Binder substitutions along a strand edge of a TehB-like protein

The binder covered an exposed β-strand edge, with a neighbouring helix and loops, on the tellurite resistance methyltransferase TehB-like domain-containing protein from Bacillales. Hydrophobic and aromatic side chains lined one end of this strand, and glutamates lined the other.

Target sequence: MDTQLKWNTKHKERLTQMDGSSPNPRLVKLSDYLNGGIALDLACGLGGNSLYLSQKNYKVHAMDISEVAIAYIQDQAVKKNVSIDAQIADLTALDHFTWENRTYDMIVVTYYLDRSLFPLIKKILKEGGCFFMETYYQSPKTENQGVSNQYKLKSKELLNEFGDWKVLFYEENEHEGRQTIFCQK

Starting minibinder, 64 residues: RRRPAVEVREILVRDPADQPEHLRGFMRLAFRFKEEAEDDEDVTVVARWEDGAVRLTVTRRRRQ

Modelled complex:
């Protein structure tokens, strides 16, 4: 099944069941650090984080492979009169894009894992810029969350990858099977 | 001795911004406490920056 078609189908189903999307709760709790600028939301889905960041005075660039998700975000940005530049993109092919160093004040990735993005994120984030990431990790206490292990973080992986940056928040939660980092370059 | 339903350890790491290797050292200690958890315990490790320090909290909670 085509990846775009798969995610288009999933997002259509979500839209029939709910009115919109919500920001990540850990990101919301970090609001004192969200001081505006240029933000990048990679694999943005229905745009919960993008909309939240726009309300925190970010100009948001949002990327997702799903045209259904991007159309939804574009519509919400117009309705809410907020600055979101939403673009359909295959995140496995981002090296085909032209990326300028030190462009973003904030980069967010939630529930998407492609380790090849880590060097890119480090390159395009400004000095003093912040990175937020949360996704599944291989917890010994959780069942298969519908995601194979190659798409789950290992214990401590984000801390090991970004631990030389200023770590403002880190959580590894066995019960929920999630790992979160918020760090400053 | 009967273990409590919840065990918490906290480590306060002052002035970690200039010496990130100190934070990594204390994170290793936090994860040692996590590794001592029993199979029926769920563990959460949290690091949070507060007022020029990092508070490391490891919570071991017995399932039930």
């Amino acid at each position: 099944m085509d990846t775009q078609l798969k995610w288009n189908t999933k997002h259509k189903e979500r839209l029939t069941q709910m009115d919109g999307s919500s920001p990540n709760p850990r990101l919301v709790k970090l609001s004192d650090y969200l001081n505006g600028g240029i933000a990048l939301d990679l694999a943005c889905g229905l745009g919960g984080n993008s909309l939240y960041l726009s309300q925190k005075n970010y100009k948001v660039h949002a990327m997702d492979i799903s045209e259904v998700a991007i159309a939804y975000i574009q519509d919400q940005a117009v309705k809410k009169n907020v600055s979101i530049d939403a673009q359909i993109a295959d995140l496995t092919a981002l090296d085909h894009f032209t990326w300028e160093n030190r462009t973003y004040d904030m980069i967010v990735v939630t529930y998407y894992l492609d380790r090849s993005l880590f060097p890119l994120i480090k390159k395009i984030l400004k000095e003093g810029g912040c990175f937020f990431m949360e996704t599944y990790y291989q917890s010994p206490k959780t069942e298969n969350q519908g995601v194979s292990n190659q798409y789950k973080l290992k214990s401590k992986e984000l801390l090991n990858e970004f631990g030389d940056w200023k770590v403002l928040f880190y959580e590894e939660n066995e019960h929920e099977g999630r790992q979160t980092i918020f760090c400053q370059k | 001795r009967r273990r409590p339903a919840v065990e918490v350890r906290e480590i306060l790491v002052r002035d970690p911004a200039d010496q990130p290797e100190h934070l990594r050292g204390f994170m290793r200690l936090a994860f040692r406490f996590k590794e001592e958890a029993e199979d029926d315990e769920d563990v959460t490790v949290v690091a949070r920056w507060e007022d020029g320090a990092v508070r490391l909290t490891v919570t071991r909670r017995r399932r039930q």

The binder's second strand paired with the target's backbone from L168 to E174, while its first helix lay against the target's K156, L159 and Y170. Below, residues numbered above 64 belong to the target, and the rest to the binder unless stated otherwise. All structures and outcomes came from computation, and none was measured in an experiment.

Each candidate was compared with the working design, initially the starting sequence, which changed only where noted.

1. R24A and F31D altered the helix, where R24 formed a salt bridge with D164 and F31 rested against K156, Y170 and E172. Predicted binding stayed about level. A24 made no lasting contact, but D31 paired with K156, so gains may have offset losses.

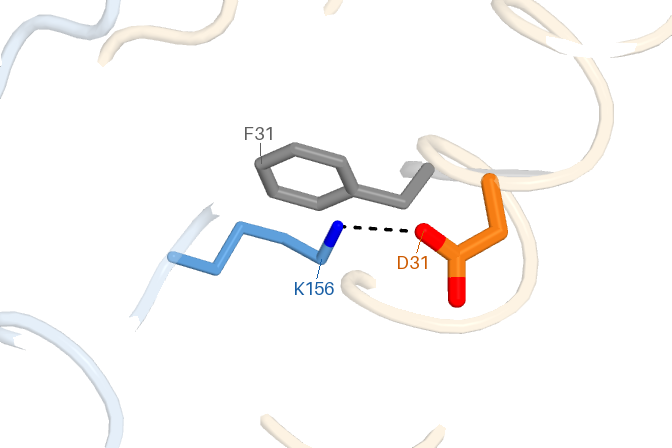
F31D beside target K156, with the old binder overlaid on the new pose; close-ups show old side chains in gray, new ones in orange and target residues in blue. These views use one predicted model apiece and draw its polar contacts as dashes; the description keeps to bonds found in a majority of the models.

2. T44E replaced a strand threonine that touched E171 and N173. It was predicted to diminish binding sharply, and no reliable bound arrangement emerged. Glutamate may have been repelled by E171, and it also favors strand structure less than threonine does.

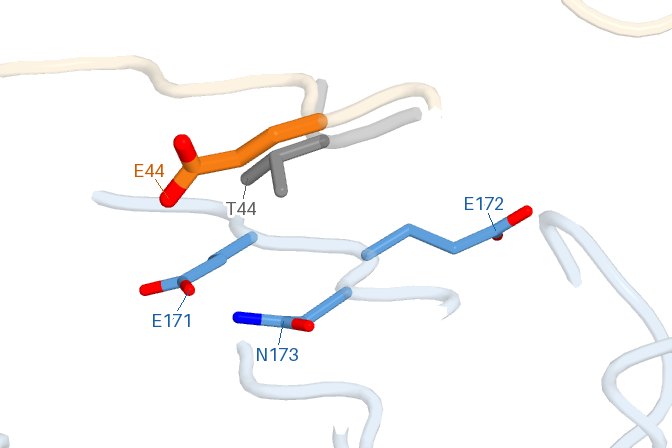
T44E overlaid on the earlier pose, with target E171, E172 and N173.

3. V46L and A47K changed the middle of the strand, where V46 contacted F169 and E171 and A47 paired with the backbone of Y170. Predicted binding fell steeply. The binder could not be placed with confidence. A long, charged lysine may have fitted poorly near Y170, although either substitution could have been responsible.

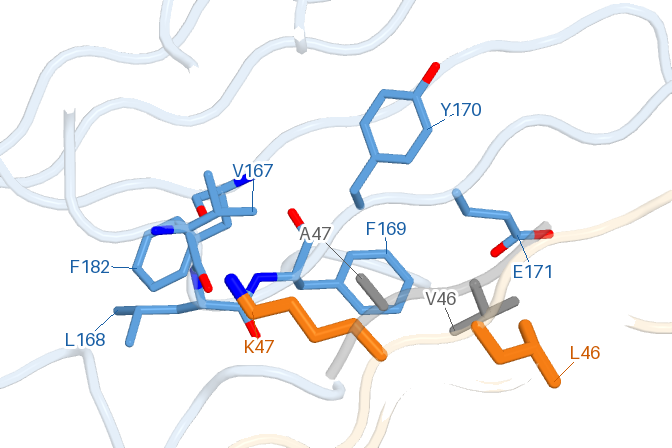
V46L and A47K overlaid on the earlier pose, with target V167 through E171 and F182.

4. V45A shortened a strand residue whose backbone hydrogen-bonded to that of E172. This candidate was predicted to diminish binding greatly, and its docking was uncertain. Alanine can make the same backbone bond, so this version of the binder may have depended on valine's bulk or strand preference.

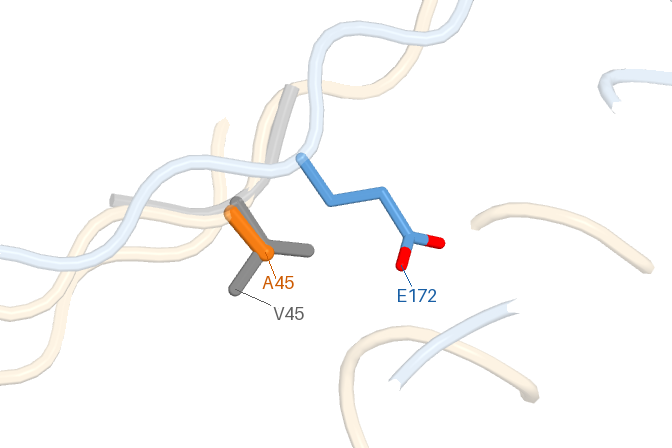
V45A beside target E172.

5. W49M replaced a strand tryptophan that lay against K166 and L168 and paired with the L168 backbone. The substitution was predicted to boost binding and entered the working design. Methionine kept those contacts, and A17 in the helix now reached K166. A slimmer, flexible side chain perhaps let the binder settle more comfortably.

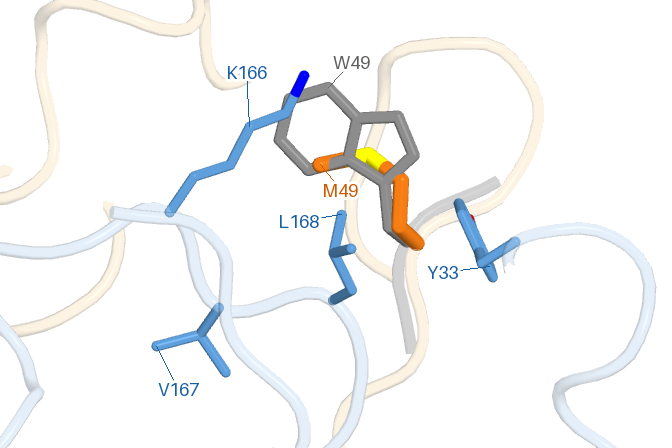
W49M with target Y33, K166, V167 and L168.

6. A17Q and F31S changed helix residues that touched K166 and the K156, Y170 and E172 patch, respectively. A large loss of binding was predicted. Q17 held no steady contact, while S31 hydrogen-bonded to K156. That bond may have been poor compensation for the aromatic ring, but the effects of the substitutions were not separated.

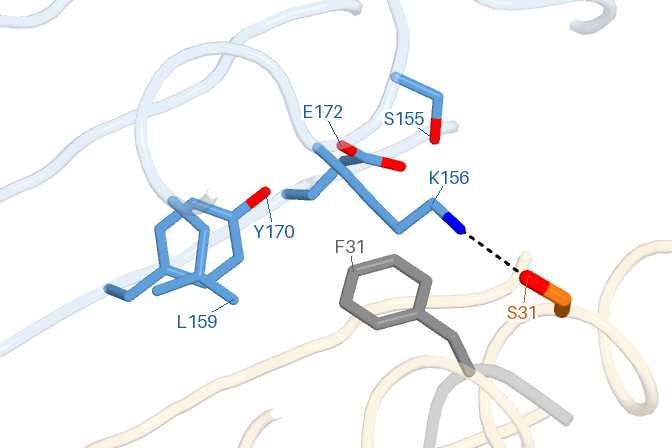
F31S with target K156, L159, Y170 and E172.

7. F31D removed the same ring from K156, Y170 and E172, while V54L enlarged a third-strand residue that grazed V167. Together they were predicted to boost binding, and both were carried forward. D31 formed a salt bridge with K156, L23 reached L159 and M27 reached K156, though L54 still only brushed V167. Charge pairing plausibly helped, but F31D had brought no net gain alongside R24A and could not take sole credit.

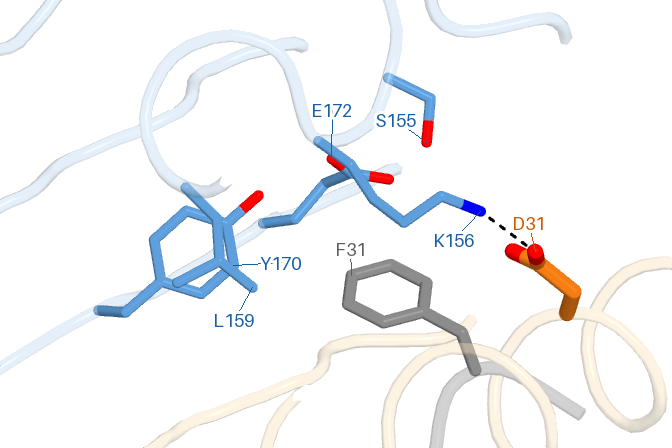
F31D with target K156, L159, Y170 and E172.

8. D31Y replaced the helix's salt-bridge partner for K156, and V43Y replaced a strand valine bonded through its backbone to E174. The pair was predicted to diminish binding. Y31 scarcely reached K156. Y43 kept the backbone bonds and hydrogen-bonded to E172, but K34 lost its salt bridge to that glutamate. The lost charge pairs probably outweighed the additions.

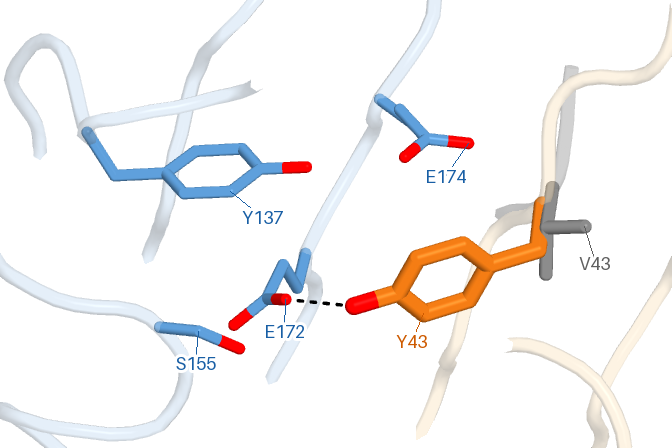
V43Y with target Y137, S155, E172 and E174.

9. L23Y changed a helix leucine lying against L159 and V167, and E41V changed a strand residue whose backbone bonded to K141. Modelled binding diminished markedly. Both new residues retained those contacts, and although E38 lost its backbone bond to K141, the contacts did not explain so large a drop.

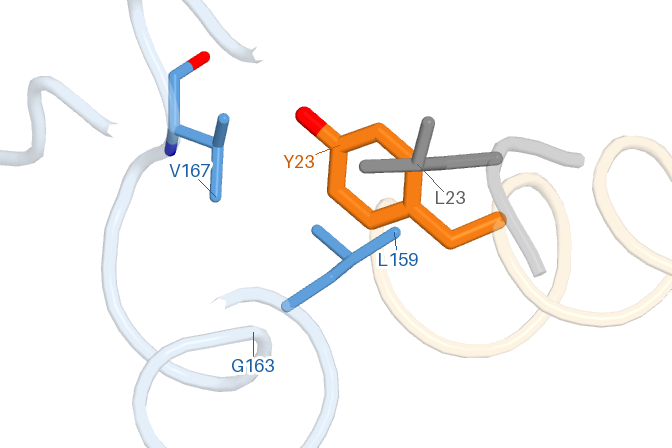
L23Y with target L159, G163 and V167.

10. A30I enlarged a helix residue with no stable target contact, while V45A shortened the strand residue paired with E172. This combination was predicted to boost binding and became the working design. I30 leaned on K156, F26 gained contact with L159, and A45 kept its backbone bond. Since V45A alone had fared badly, added helix packing or the intervening substitutions may have made alanine acceptable.

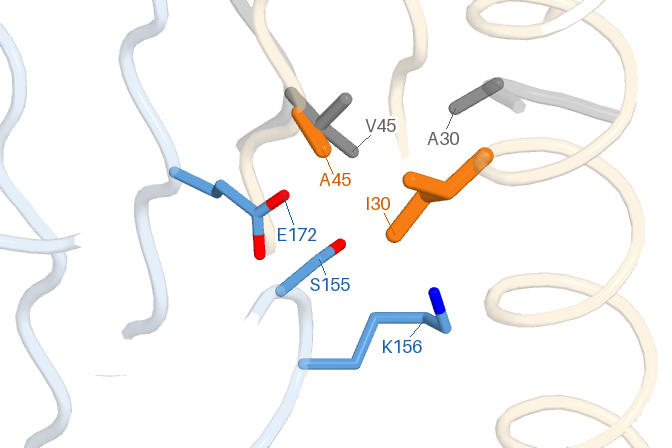
A30I and V45A with target S155, K156 and E172.

11. Q19L and D31M replaced polar helix residues: Q19 hydrogen-bonded to the backbone of G163, W165 and V167, and D31 paired with K156. Binding was predicted to diminish. L19 had no lasting contact, and M31 merely skimmed K156. Other replacements of Q19 pointed to the lost salt bridge as the likelier cause.

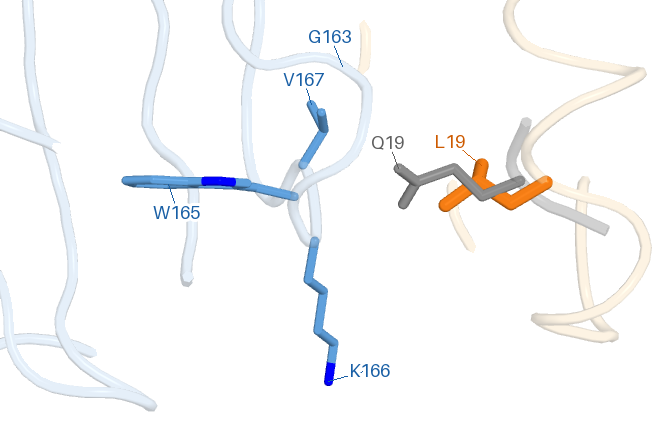
Q19L with target G163, W165, K166 and V167.

12. M27Q altered a helix residue touching K156 and L159, and D39V altered a loop residue at the fringe of K141. The prediction hardly moved. Both contact patterns persisted, suggesting that glutamine was long enough to stand in for methionine.

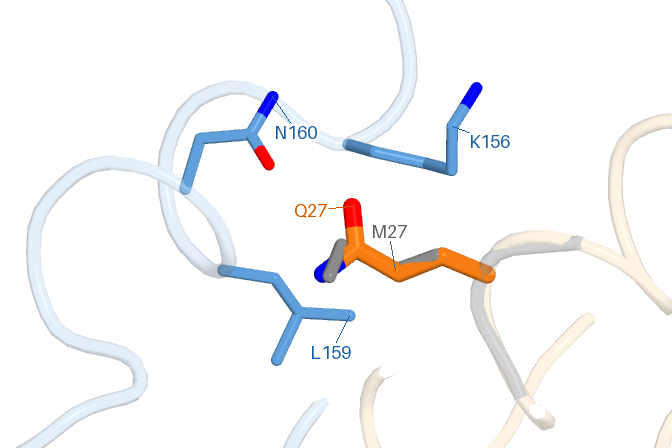
M27Q with target K156, L159 and N160.

13. R48M and M49F changed strand residues that rested on F169 and L168, respectively. Computed binding remained much the same. Those contacts survived, and F49 added contact with K166 and a backbone hydrogen bond to the target's Y33. Losses elsewhere, including the salt bridge from K34 to E174, may have cancelled any benefit.

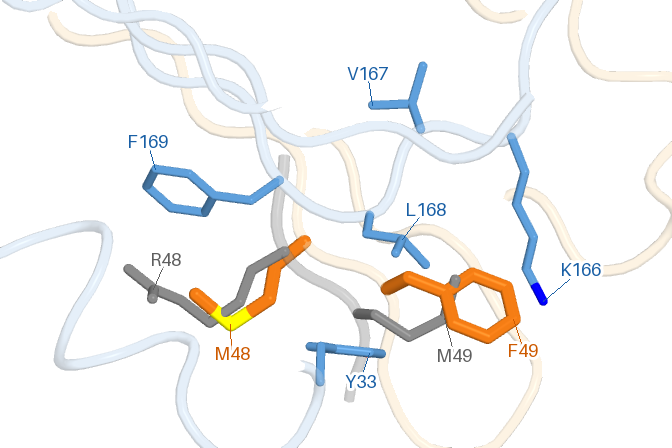
R48M and M49F with target Y33, K166, L168 and F169.

14. Q19D removed the glutamine bonded to the backbone of G163, W165 and V167, while V43H replaced the valine paired with E174. No appreciable change in binding was predicted. D19 lacked a steady partner and K34 lost its salt bridges, but H43 touched Y137 and hydrogen-bonded to E172 and E174. Histidine may have taken over part of the lysine's role.

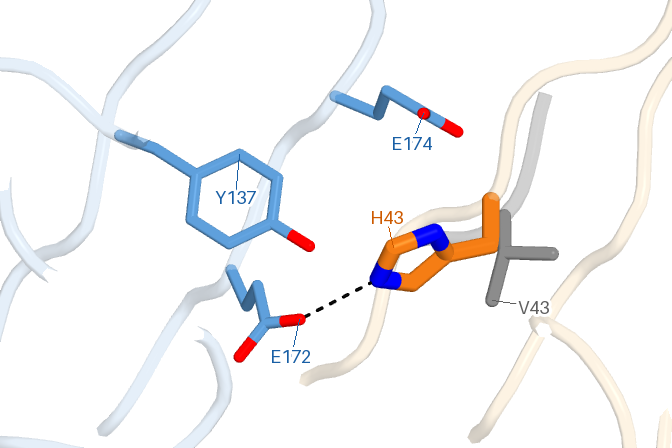
V43H with target Y137, E172 and E174.

15. Q19Y replaced the same backbone-binding glutamine, and R63D reversed a positive loop charge near K141. This candidate left predicted binding essentially unchanged. Y19 made no persistent contact, while D63 hydrogen-bonded to H175. Relief of charge repulsion may have balanced the lost bonds, or neither position mattered much.

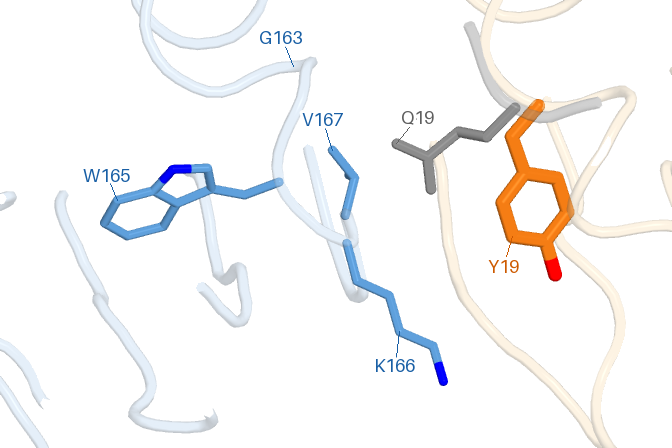
Q19Y with target G163, W165, K166 and V167.

16. K34S removed a helix lysine that bonded to Y137 and formed salt bridges with E172 and E174, while A45V restored valine opposite the E172 backbone. Expected binding held steady. S34 no longer engaged the target, whereas V45 nestled against Y170 and E172, possibly making up the difference.

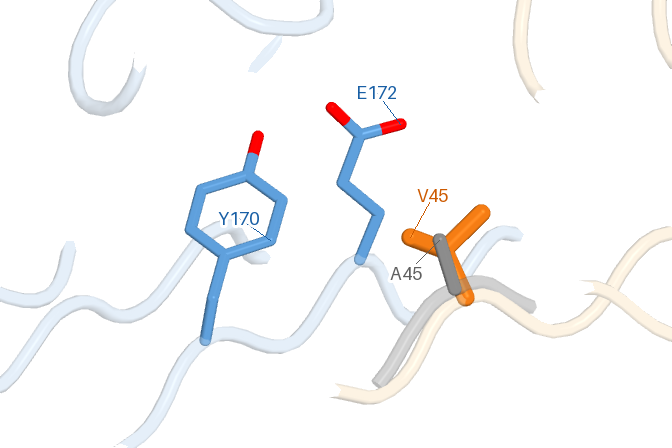
A45V with target Y170 and E172.

17. A37E placed a charge on a loop residue that had only grazed K141. The predicted effect was neutral. E37 formed a salt bridge with K141 but also approached E174, so attraction and repulsion may have cancelled.

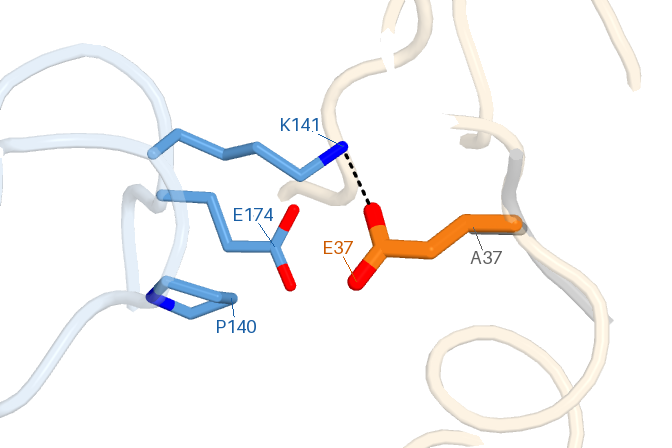
A37E with target P140, K141 and E174.

The best design overall was candidate 10, which carried A30I, F31D, V45A, W49M and V54L. Together these were predicted to boost binding greatly over the start, with a confidently modelled interface.

Final sequence: RRRPAVEVREILVRDPADQPEHLRGFMRLIDRFKEEAEDDEDVTAVARMEDGALRLTVTRRRRQ

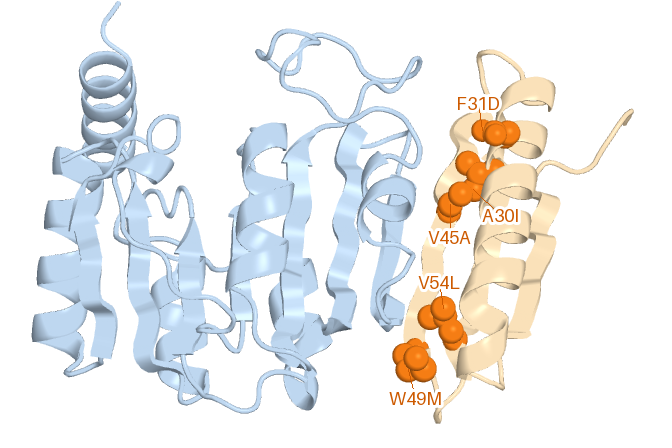
The final complex, with the target in pale blue, the binder in pale orange and side chains that differ from the start as orange spheres.

The predictions favored a binder whose positions 43, 45, 47 and 49 paired with the target backbone at E174, E172, Y170 and L168. The middle of that strand did best with compact residues: threonine at 44, valine at 46 and alanine at 47. Valine served at 45, where alanine was acceptable only in combination with other substitutions. At 49, methionine outperformed tryptophan, and phenylalanine was tolerated alongside R48M.

On the helix, the predictions favored surrounding the target's K156, with aspartate at 31 for its charge and isoleucine at 30 for packing, while F26 and M27 covered L159. Much of this evidence came from paired substitutions. The polar contacts of Q19 and K34 appeared replaceable when other contacts were gained. The changes to avoid were glutamate at 44 near the target's E171, serine, tyrosine or methionine at 31 in the combinations tried, and the pairs V46L with A47K and L23Y with E41V.